Client: My target is a YegP family protein from Bacteroidota, possibly one domain of a longer chain. Its sequence is: MSTNTSLKCKFEVFRSTVNNQFYFRLRAENSEPIFSSEGYIRKSDCLSGVTSVRKHATQEQYYNRLGQAANLYFTLEASNGEPLGRSEMYTTLAAREIGIASVKANAPLAPIVDLTVVNA
The starting binder, a 66-residue minibinder, is: RNLLSLSDDDLDALLSIYLVKIDRAHRKIGSASSPGERRRWERIRARLKREYHAVKAAQAIARALQ

The two are predicted to dock like this:
Amino acid sequence: MSTNTSLKCKFEVFRSTVNNQFYFRLRAENSEPIFSSEGYIRKSDCLSGVTSVRKHATQEQYYNRLGQAANLYFTLEASNGEPLGRSEMYTTLAAREIGIASVKANAPLAPIVDLTVVNA
Amino acid sequence: RNLLSLSDDDLDALLSIYLVKIDRAHRKIGSASSPGERRRWERIRARLKREYHAVKAAQAIARALQ
């Protein structure tokens, strides 16, 4: 088992040309986004969202297990009910649980890679 | 819209947009006041899931071409 797998988890902050909004995603070691935000108009709110995920991610009560059949997913909600983000779709219950465990283990410590910064 | 012309970041943004809409549809199904309303939201959710998976497929194709 690779000891470096969880060390490659990272939050990426990026801006989309689809709607010019900011998003964050948490990537697993295989480069799959395992948790992603909705769009933010302001980058500062997007960064605050990452901070909030870090604070809530270790606590089972903030996760909701959703979906059915081959379209299983989870959400993370803050204590005030604010949605923090959601997983990708999984085809099995076991895969969803691995995804939750990965977010719990890595979100508090995952570094932020700000993809909106250019060489300027 | 040509999905294969979008960057990986733009495809991820679209996936997030669809996931938000799917989650909203799920909540609407759970709070539906009639069987007719529930069936309407179930049809909307089914369409959104198909569209989500179309974006996922375009992303897989784009990554394979790199």
């Amino acid at each position: 088992m690779s000891t470096n797998t969880s060390l490659k988890c990272k939050f990426e902050v990026f801006r989309s040309t689809v709607n010019n909004q900011f998003y964050f995603r948490l990537r697993a070691e295989n480069s799959e986004p395992i948790f992603s935000s909705e769009g933010y108009i302001r980058k500062s709110d997007c960064l605050s969202g990452v901070t909030s995920v870090r604070k809530h991610a270790t606590q089972e009560q903030y996760y909701n297990r959703l979906g059915q059949a081959a379209n299983l997913y989870f959400t993370l909600e803050a204590s005030n009910g604010e949605p923090l983000g959601r997983s990708e779709m999984y085809t099995t219950l076991a895969a969803r649980e691995i995804g939750i465990a990965s977010v719990k283990a890595n979100a508090p410590l995952a570094p932020i890679v700000d993809l909106t910064v250019v060489n300027a | 819209r040509n999905l294969l012309s979008l960057s990986d970041d733009d495809l991820d943004a679209l996936l997030s947009i669809y996931l938000v809409k799917i989650d909203r549809a799920h909540r609407k199904i759970g709070s539906a006041s009639s069987p007719g309303e529930r069936r309407r939201w179930e049809r909307i959710r089914a369409r959104l899931k198909r569209e989500y998976h179309a974006v996922k497929a375009a992303q897989a194709i784009a990554r394979a071409l790199q």
What is the binder up against on this target?

Consultant: A mostly polar, positively charged strand surface with aromatic patches. Target strands supply F14, S16, Y23, R25, R27, L66, Y73 and R86; nearby loops add T17, V18, E32, S37, N71, E88 and M89. Every structure and every change in binding discussed here comes from computation, and no experiment has checked them.

Client: How does the starting design engage that site?

Consultant: Mainly through helix 1. Its D8 forms a salt bridge with target R27, and D9 and D12 do so with target R25. D10 hydrogen-bonds to target S16 and T17, A13 and S16 sit on target Y23, L19 covers target R86 and M89, and D23 hydrogen-bonds to target Y73. Helix 2 adds Y52 on target M89, H53 on N71, K56 paired with E88 and R63 paired with E32. This design is the first reference.

Client: Trial 1 joins two helix 1 mutations, D12T + A13F. Does the pair leave binding intact?

Consultant: No, it is predicted to impair binding severely, so the reference stands. D12 had paired with target R25 and A13 had rested on target Y23. The model settles on no reliable pose for the variant, so new contacts can't be read. Threonine has no charge to offer R25, which may contribute, but the two mutations aren't separated.

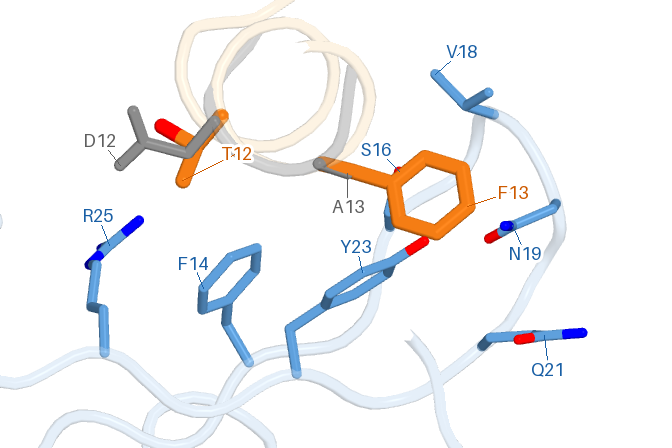
D12T + A13F laid onto the earlier pose, old side chains gray, new ones orange and target residues blue, including F14, Y23 and R25. The close-ups each come from a single predicted structure, whose polar contacts are dashed; the text follows the consensus of the predictions, so the two can differ.

Client: Trial 2 is D12N + L19T, both on helix 1. Does it raise, lower or preserve binding?

Consultant: It lowers it, by a large predicted margin, and the reference is kept. D12 again gives up its charge opposite target R25, while L19 had covered target R86 and M89. Threonine is smaller and more polar than leucine, so it probably covers M89 less well. With no dependable pose, that remains a guess, and either mutation could be responsible.

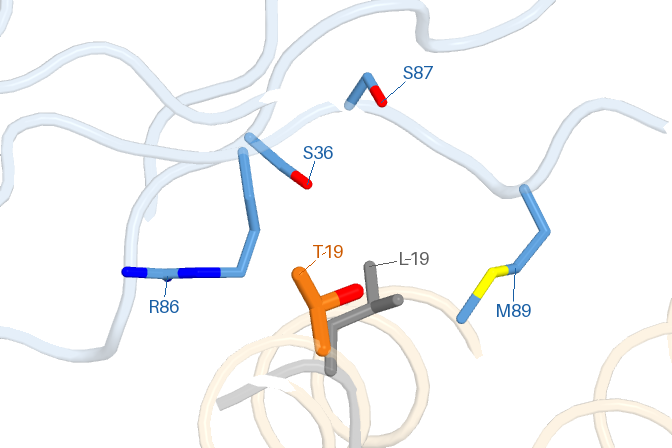
L19T laid onto the earlier pose, with target residues S36, R86, S87 and M89.

Client: Trial 3 is A13Y + L19H. Is it true that this pair would leave binding unaffected?

Consultant: No, binding is predicted to drop sharply, and the reference doesn't change. A13 sat against target Y23 and L19 against target R86 and M89. Tyrosine is far bulkier than alanine and may not fit where A13 did. Once more the modelled pose is too uncertain to show what replaced the old contacts, or which mutation matters more.

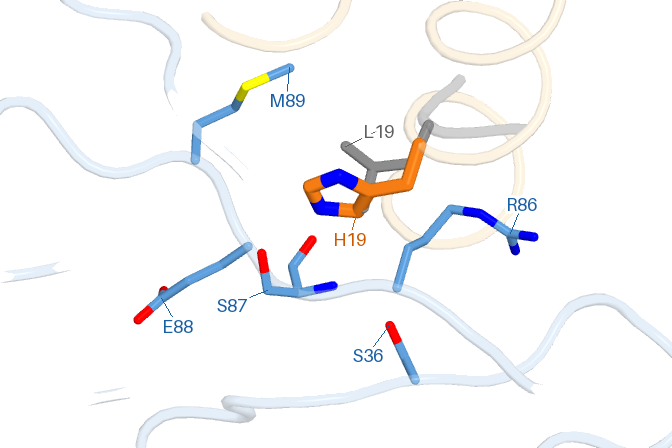
L19H laid onto the earlier pose, with target residues S36, R86, S87, E88 and M89.

Client: Trial 4 combines D10L + L19T + D23L along helix 1. Does the variant gain or lose affinity against the reference?

Consultant: It loses affinity, and heavily, by prediction; the reference remains. D10 had hydrogen-bonded to target S16 and T17, and D23 to target Y73. Leucine's side chain can't make hydrogen bonds, a likely part of the problem. L19T is in the mix too, and no trustworthy pose emerges to divide the blame.

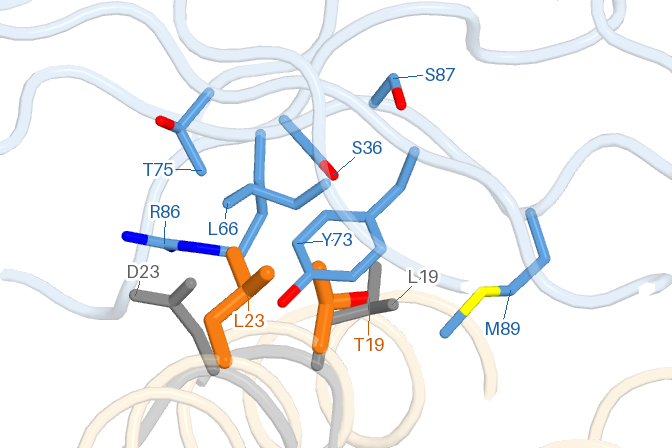
L19T and D23L laid onto the earlier pose, with target residues including L66, Y73, R86 and M89.

Client: Trial 5 is a single mutation on helix 2, K49T. Is binding preserved?

Consultant: Preserved and improved, according to the prediction, so K49T is carried forward and its design becomes the reference. K49 lay against target N71, and T49 does the same. Elsewhere, D23 gains a salt bridge with target R86. Removing a positive charge from a surface rich in arginines may help, though the direct contact hardly explains the gain.

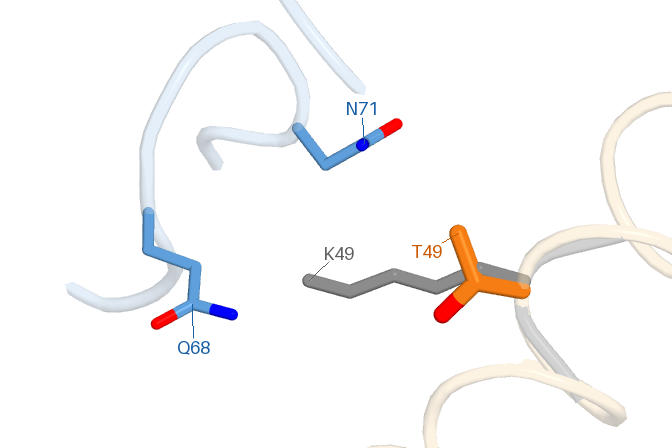
K49T on helix 2, with target residues Q68 and N71.

Client: Trial 6 puts A13E on helix 1 together with K56Q on helix 2. Does this affect how the binder binds?

Consultant: It seems to: binding is predicted to weaken greatly, and the reference stays. E13 reaches target S16, T17 and V18, hydrogen bonds included, but leaves Y23. Around it, D8 loses target R27, D9 loses F14 and D10 loses S16. Q56 drops the salt bridge with target E88. The larger, charged E13 may be displacing its neighbours, though K56Q could share the blame.

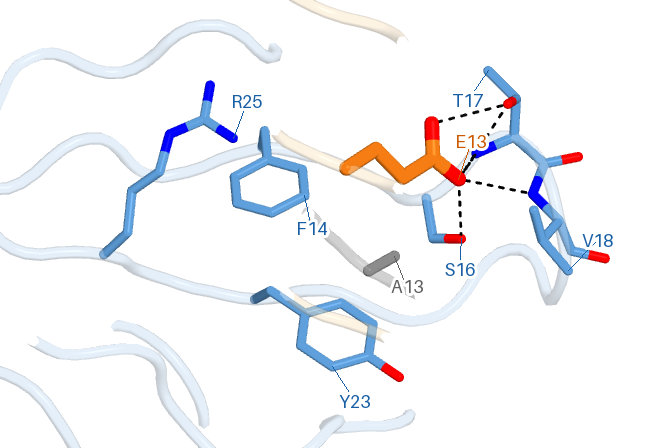
A13E on helix 1, with target residues F14, S16, T17, V18, Y23 and R25.

Client: Trial 7 is D9E + D10F + R27Y, all on helix 1. Does it leave binding intact?

Consultant: No, the model expects binding to be badly impaired, and the reference is retained. Before, D9 paired with target R25, D10 hydrogen-bonded to target S16 and T17, and the binder's R27 paired with target E77. D9E keeps its charge, but phenylalanine's side chain can't replace D10's hydrogen bonds, which may hurt. The pose is unreliable, so the three effects stay tangled.

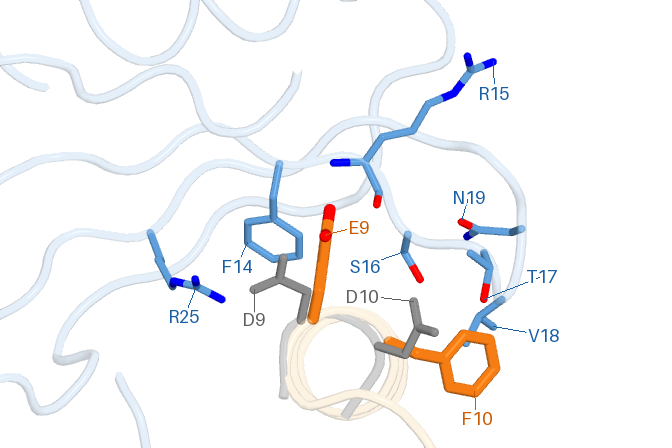
D9E and D10F laid onto the earlier pose, with target residues including F14, S16, T17, V18 and R25.

Client: Trial 8 is L14K alone, on helix 1. Does it raise, lower or preserve binding?

Consultant: It preserves it, in the prediction, so the reference is unchanged. L14 rested on target V18, and K14 only grazes it. L19 also lets go of target R86, while D23 now packs against target Y73 and R45 against Q68. Those gains may offset the losses; the leucine's contact with V18 appears dispensable.

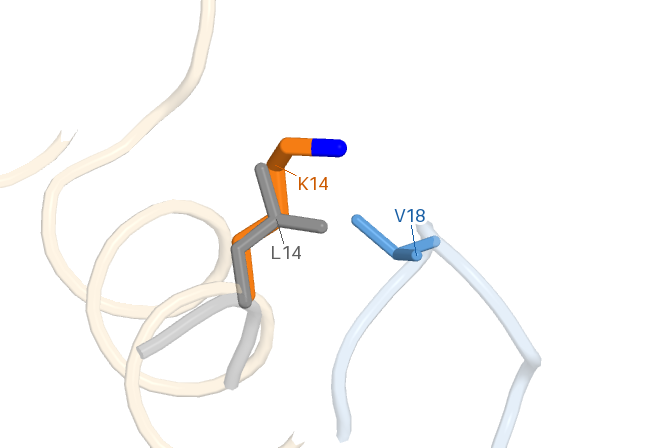
L14K on helix 1, with target residue V18.

Client: Trial 9 is D8W + D9Y + I17Q. Is it true that binding would be unaffected?

Consultant: No, binding is predicted to drop by a wide margin, and the reference holds. W8 packs on target R27 and P33, and Y9 on target E12, F14 and L115, with a hydrogen bond to E12. Yet the salt bridges to target R27 and R25 are gone, as is D23's with R86. Aromatic contact probably doesn't repay the lost charge pairing. I17Q, which merely brushes the target, can't be excluded.

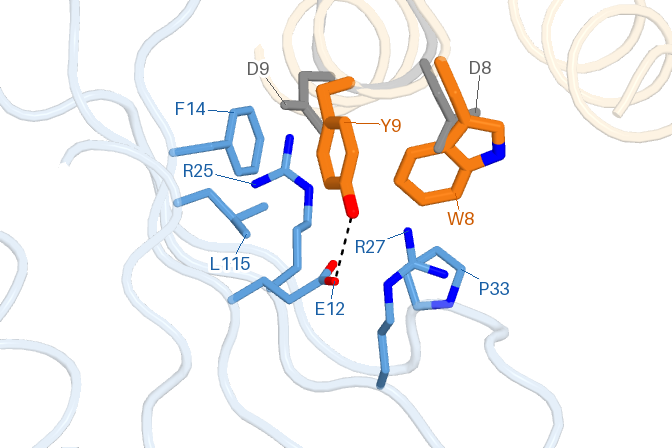
D8W and D9Y on helix 1, with target residues E12, F14, R25, R27, P33 and L115.

Client: Trial 10 changes helix 2 at three places: R45I + Y52F + H53N. Does the variant gain or lose affinity?

Consultant: Neither; predicted affinity is conserved, and the reference stays put. F52 still packs on target M89 but loses the hydrogen bond to its backbone. N53 only skims target N71, where H53 had hydrogen-bonded, and I45 lightly touches Q68 as R45 did. K56 loses its salt bridge with E88, while D23 and H26 pick up contacts with target Y73, G67 and Q68. These shifts may cancel out.

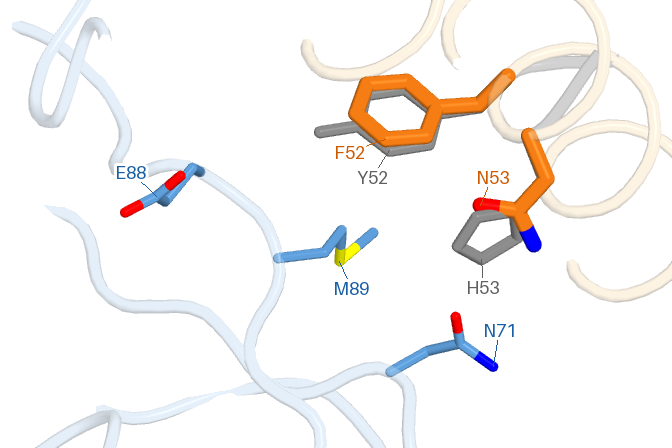
Y52F and H53N on helix 2, with target residues N71, E88 and M89.

Client: Trial 11 is D10I + L19W + R45S. Is binding preserved?

Consultant: No, it's reduced, and the predicted loss is large; the reference is kept. W19 gains broad contact with target Y73, R86, E88 and M89. I10, however, has no lasting contact where D10 hydrogen-bonded to target S16 and T17. The whole pose moves, and D9, A13 and L14 lose F14, Y23 and V18. Isoleucine's inability to hydrogen-bond there is a plausible cause, but W19 and S45 remain suspects.

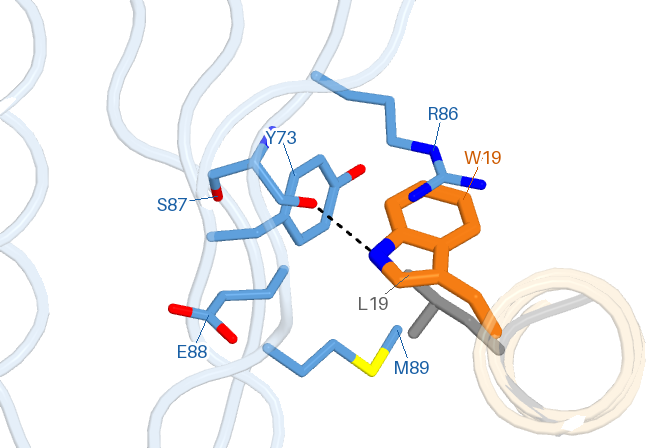
L19W, with the old binder laid onto the new pose and target residues Y73, R86, S87, E88 and M89.

Client: Trial 12 is D9V by itself. Does it affect how the binder binds the target?

Consultant: It seems to: binding is predicted to weaken plainly, so the reference is unchanged. V9 still packs on target F14 but can't form D9's salt bridge with target R25. D8 picks up a salt bridge with R25, evidently without full compensation. As a single mutation, this suggests that the negative charge at position 9 matters in its own right.

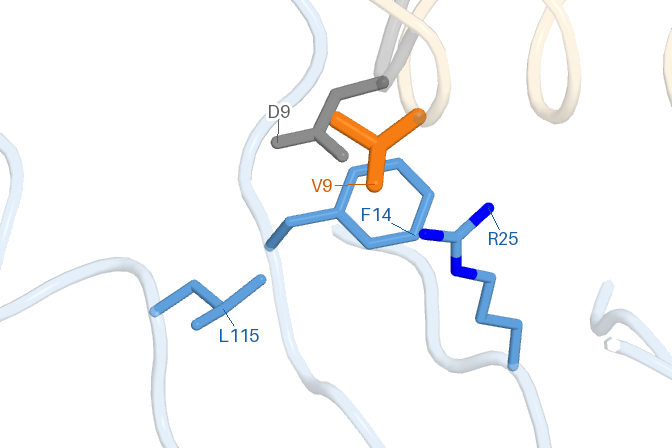
D9V on helix 1, with target residues F14, R25 and L115.

Client: Trial 13 is L19M + H26F, both on helix 1. Does it leave binding intact?

Consultant: Yes, and it is predicted to improve it; both mutations are carried forward in a new reference. M19 packs on target Y73 and M89, where L19 had covered R86 and M89. F26 settles on target G67, whereas H26 only brushed L66. D23 also packs on Y73. The added nonpolar contact probably helps, but the pair doesn't show which mutation contributes more.

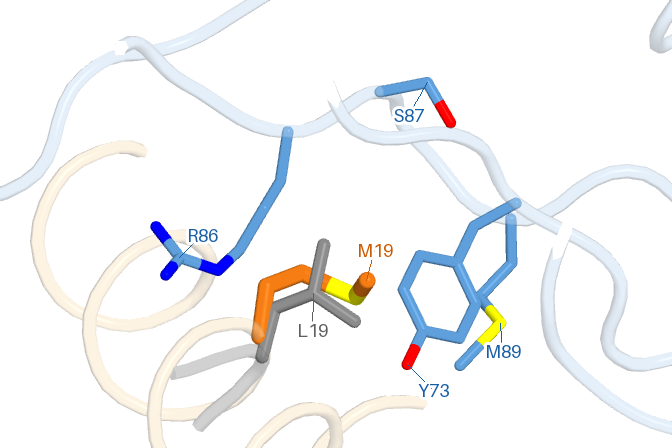
L19M on helix 1, with target residues Y73, R86, S87 and M89.

Client: Trial 14 is D12T + D23Q + F26L on helix 1. Does it raise, lower or preserve binding?

Consultant: It lowers it plainly, by prediction, and the reference stays. T12 keeps a hydrogen bond to target R25 but not the salt bridge. Q23 still packs on target Y73, without D23's hydrogen bond there or its salt bridge with R86. L26 moves from target G67 to Q68 and N71. Losing two negative charges near arginines is a likely cause, though F26L is not ruled out.

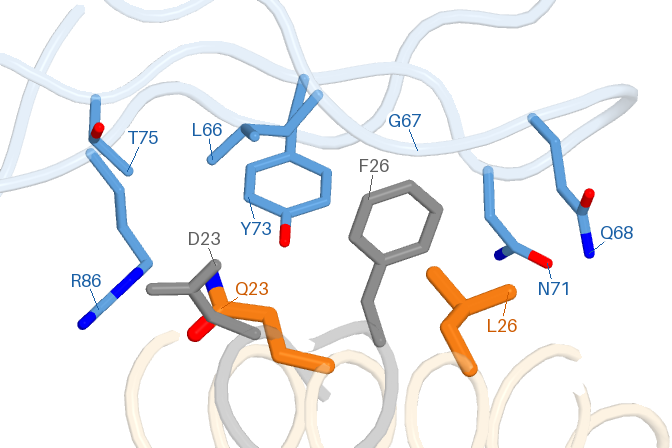
D23Q and F26L on helix 1, with target residues including L66, G67, Y73 and R86.

Client: Trial 15 is F26R on helix 1 with T49L + Q59R on helix 2. Is it true that binding would be unaffected?

Consultant: No, binding is predicted to rise, so all three mutations are carried forward in the new reference. R26 packs on target L66 and hydrogen-bonds to Y73. L49 stays on target N71. R59 forms a salt bridge with target E88, where Q59 had no stable contact. D23 loses its salt bridge with R86. The new charge pairing with E88 may well help, but the mutations aren't tested apart.

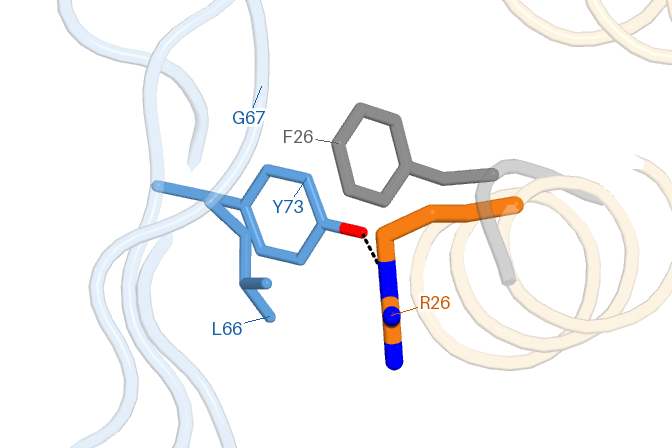
F26R on helix 1, with target residues L66, G67 and Y73.

Client: Trial 16 is A13V on helix 1 with Y52I + R63K on helix 2. Does the variant gain or lose affinity?

Consultant: It loses affinity, with a large predicted drop, and the reference stands. V13 packs on target F14, S16 and Y23, but D8 loses target R27 and D10 loses its hydrogen bonds to S16 and the T17 backbone. I52 keeps target M89 without Y52's backbone hydrogen bond. K63 holds the salt bridge with E32. Valine's extra bulk may disturb the neighbouring acids, but this trial can't separate that from Y52I.

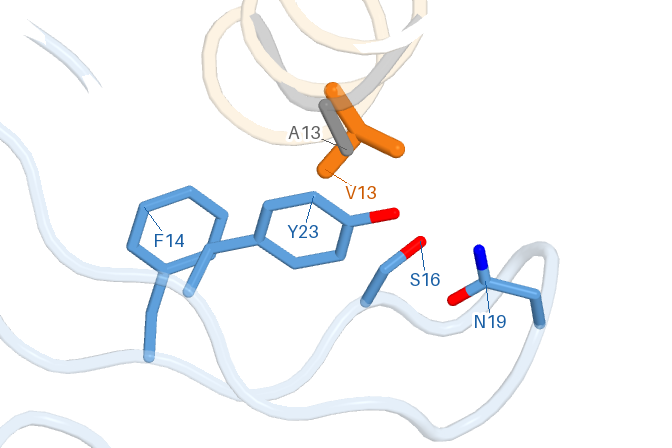
A13V on helix 1, with target residues F14, S16, N19 and Y23.

Client: Trial 17 takes R63K alone. Is binding preserved?

Consultant: Yes, essentially preserved, by prediction, and the reference doesn't move. K63 keeps the salt bridge with target E32 and no longer crowds target R27 with like charge. Either positive side chain seems to serve here. It also suggests that trial 16's loss came mainly from A13V, Y52I or both.

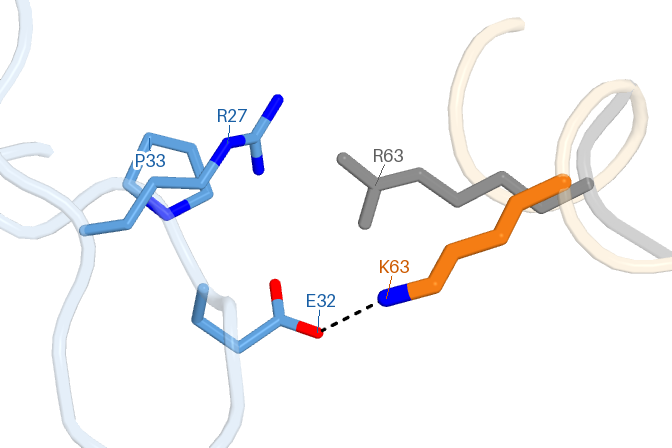
R63K on helix 2, with target residues R27, E32 and P33.

Client: Trial 18 is D10E + I22L on helix 1. Does it affect how the binder binds?

Consultant: It seems to: binding is predicted to weaken greatly, and the reference is retained. E10 keeps the negative charge but loses every steady contact with target S16, T17 and V18. D8 and D9 lose R27 and F14, and L22 only grazes target M89, where I22 had packed. Glutamate's extra length may not suit this spot, though I22L could contribute.

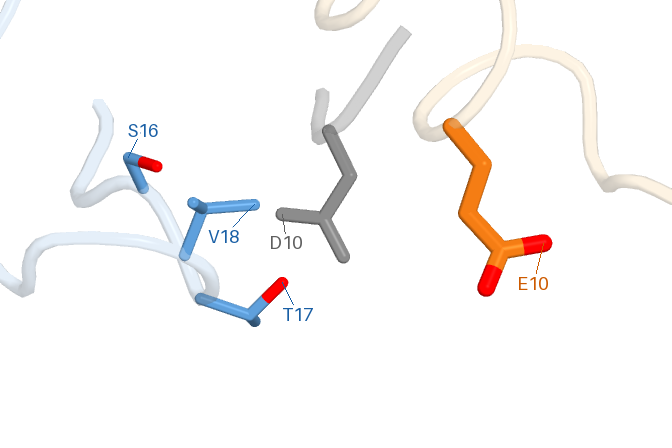
D10E on helix 1, with target residues S16, T17 and V18.

Client: Trial 19 is D8Q + S16K on helix 1. Does it leave binding intact?

Consultant: No, it is predicted to impair binding severely, so the reference remains. Q8 has no stable contact where D8 paired with target R27. K16 packs on target Y23, S36 and S37 but loses S16's hydrogen bond to the S37 backbone. Adding positive charge and removing negative charge probably suits this arginine-rich surface poorly, though the two mutations can't be weighed separately.

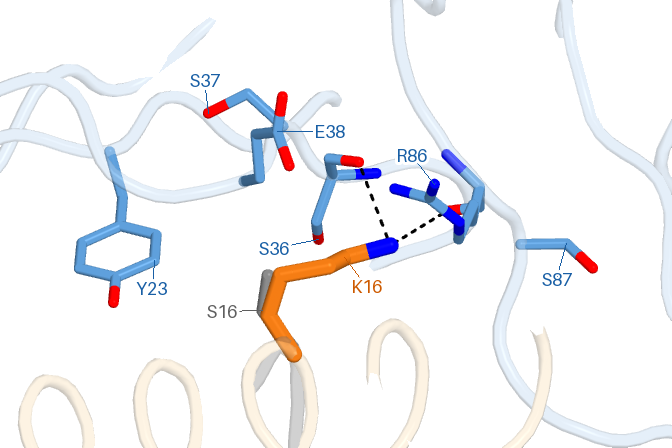
S16K on helix 1, with target residues including Y23, S36, S37 and R86.

Client: Which design comes out best overall, and how does it compare with the start?

Consultant: The trial 15 design, predicted to bind far better than the start. It carries L19M, H26R, K49L and Q59R. Its sequence is: RNLLSLSDDDLDALLSIYMVKIDRARRKIGSASSPGERRRWERIRARLLREYHAVKAARAIARALQ

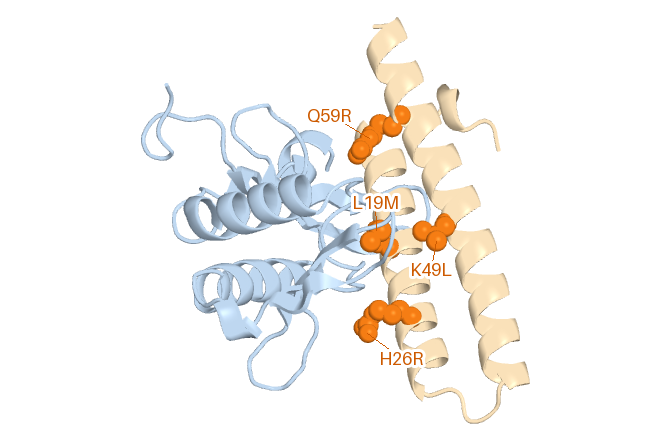
The whole final complex, target pale blue and binder pale orange, with the side chains that differ from the start as orange spheres.

Client: What, then, does this target want from a binder?

Consultant: The predictions favor a row of short acids on helix 1. D8 and D9 face target R27 and R25, D10 hydrogen-bonds to S16 and T17, and D12 faces R25. Only position 9 has a single-mutation test, and D9V weakens predicted binding. Every change at 8, 10 and 12 also loses, but always in company. At 10, even glutamate fails alongside I22L.

Position 13 looks best small: phenylalanine, tyrosine, glutamate and valine all appear in losing combinations. Serine at 16 seems worth keeping, on the evidence of one paired trial. Position 19 favors a flexible nonpolar side chain over target M89; methionine appears in a winning pair, while threonine, histidine and tryptophan appear only in losing sets. Aspartate at 23 suits target Y73, and both replacements sit in losing trials.

Position 26 accepts phenylalanine or arginine in improving sets. On helix 2, replacing K49 with threonine helps by itself, and leucine later joins a winning trio. Arginine at 59 can pair with target E88, and either arginine or lysine at 63 can pair with E32. Y52 tolerates phenylalanine in a neutral trio, but isoleucine appears in a losing one. Position 14 is forgiving.

What to avoid, then, is trading helix 1's acids for neutral or greasy side chains, or crowding position 13. More contact doesn't guarantee better predicted binding: tryptophan at 19 touches more of the target, yet its trial still fails.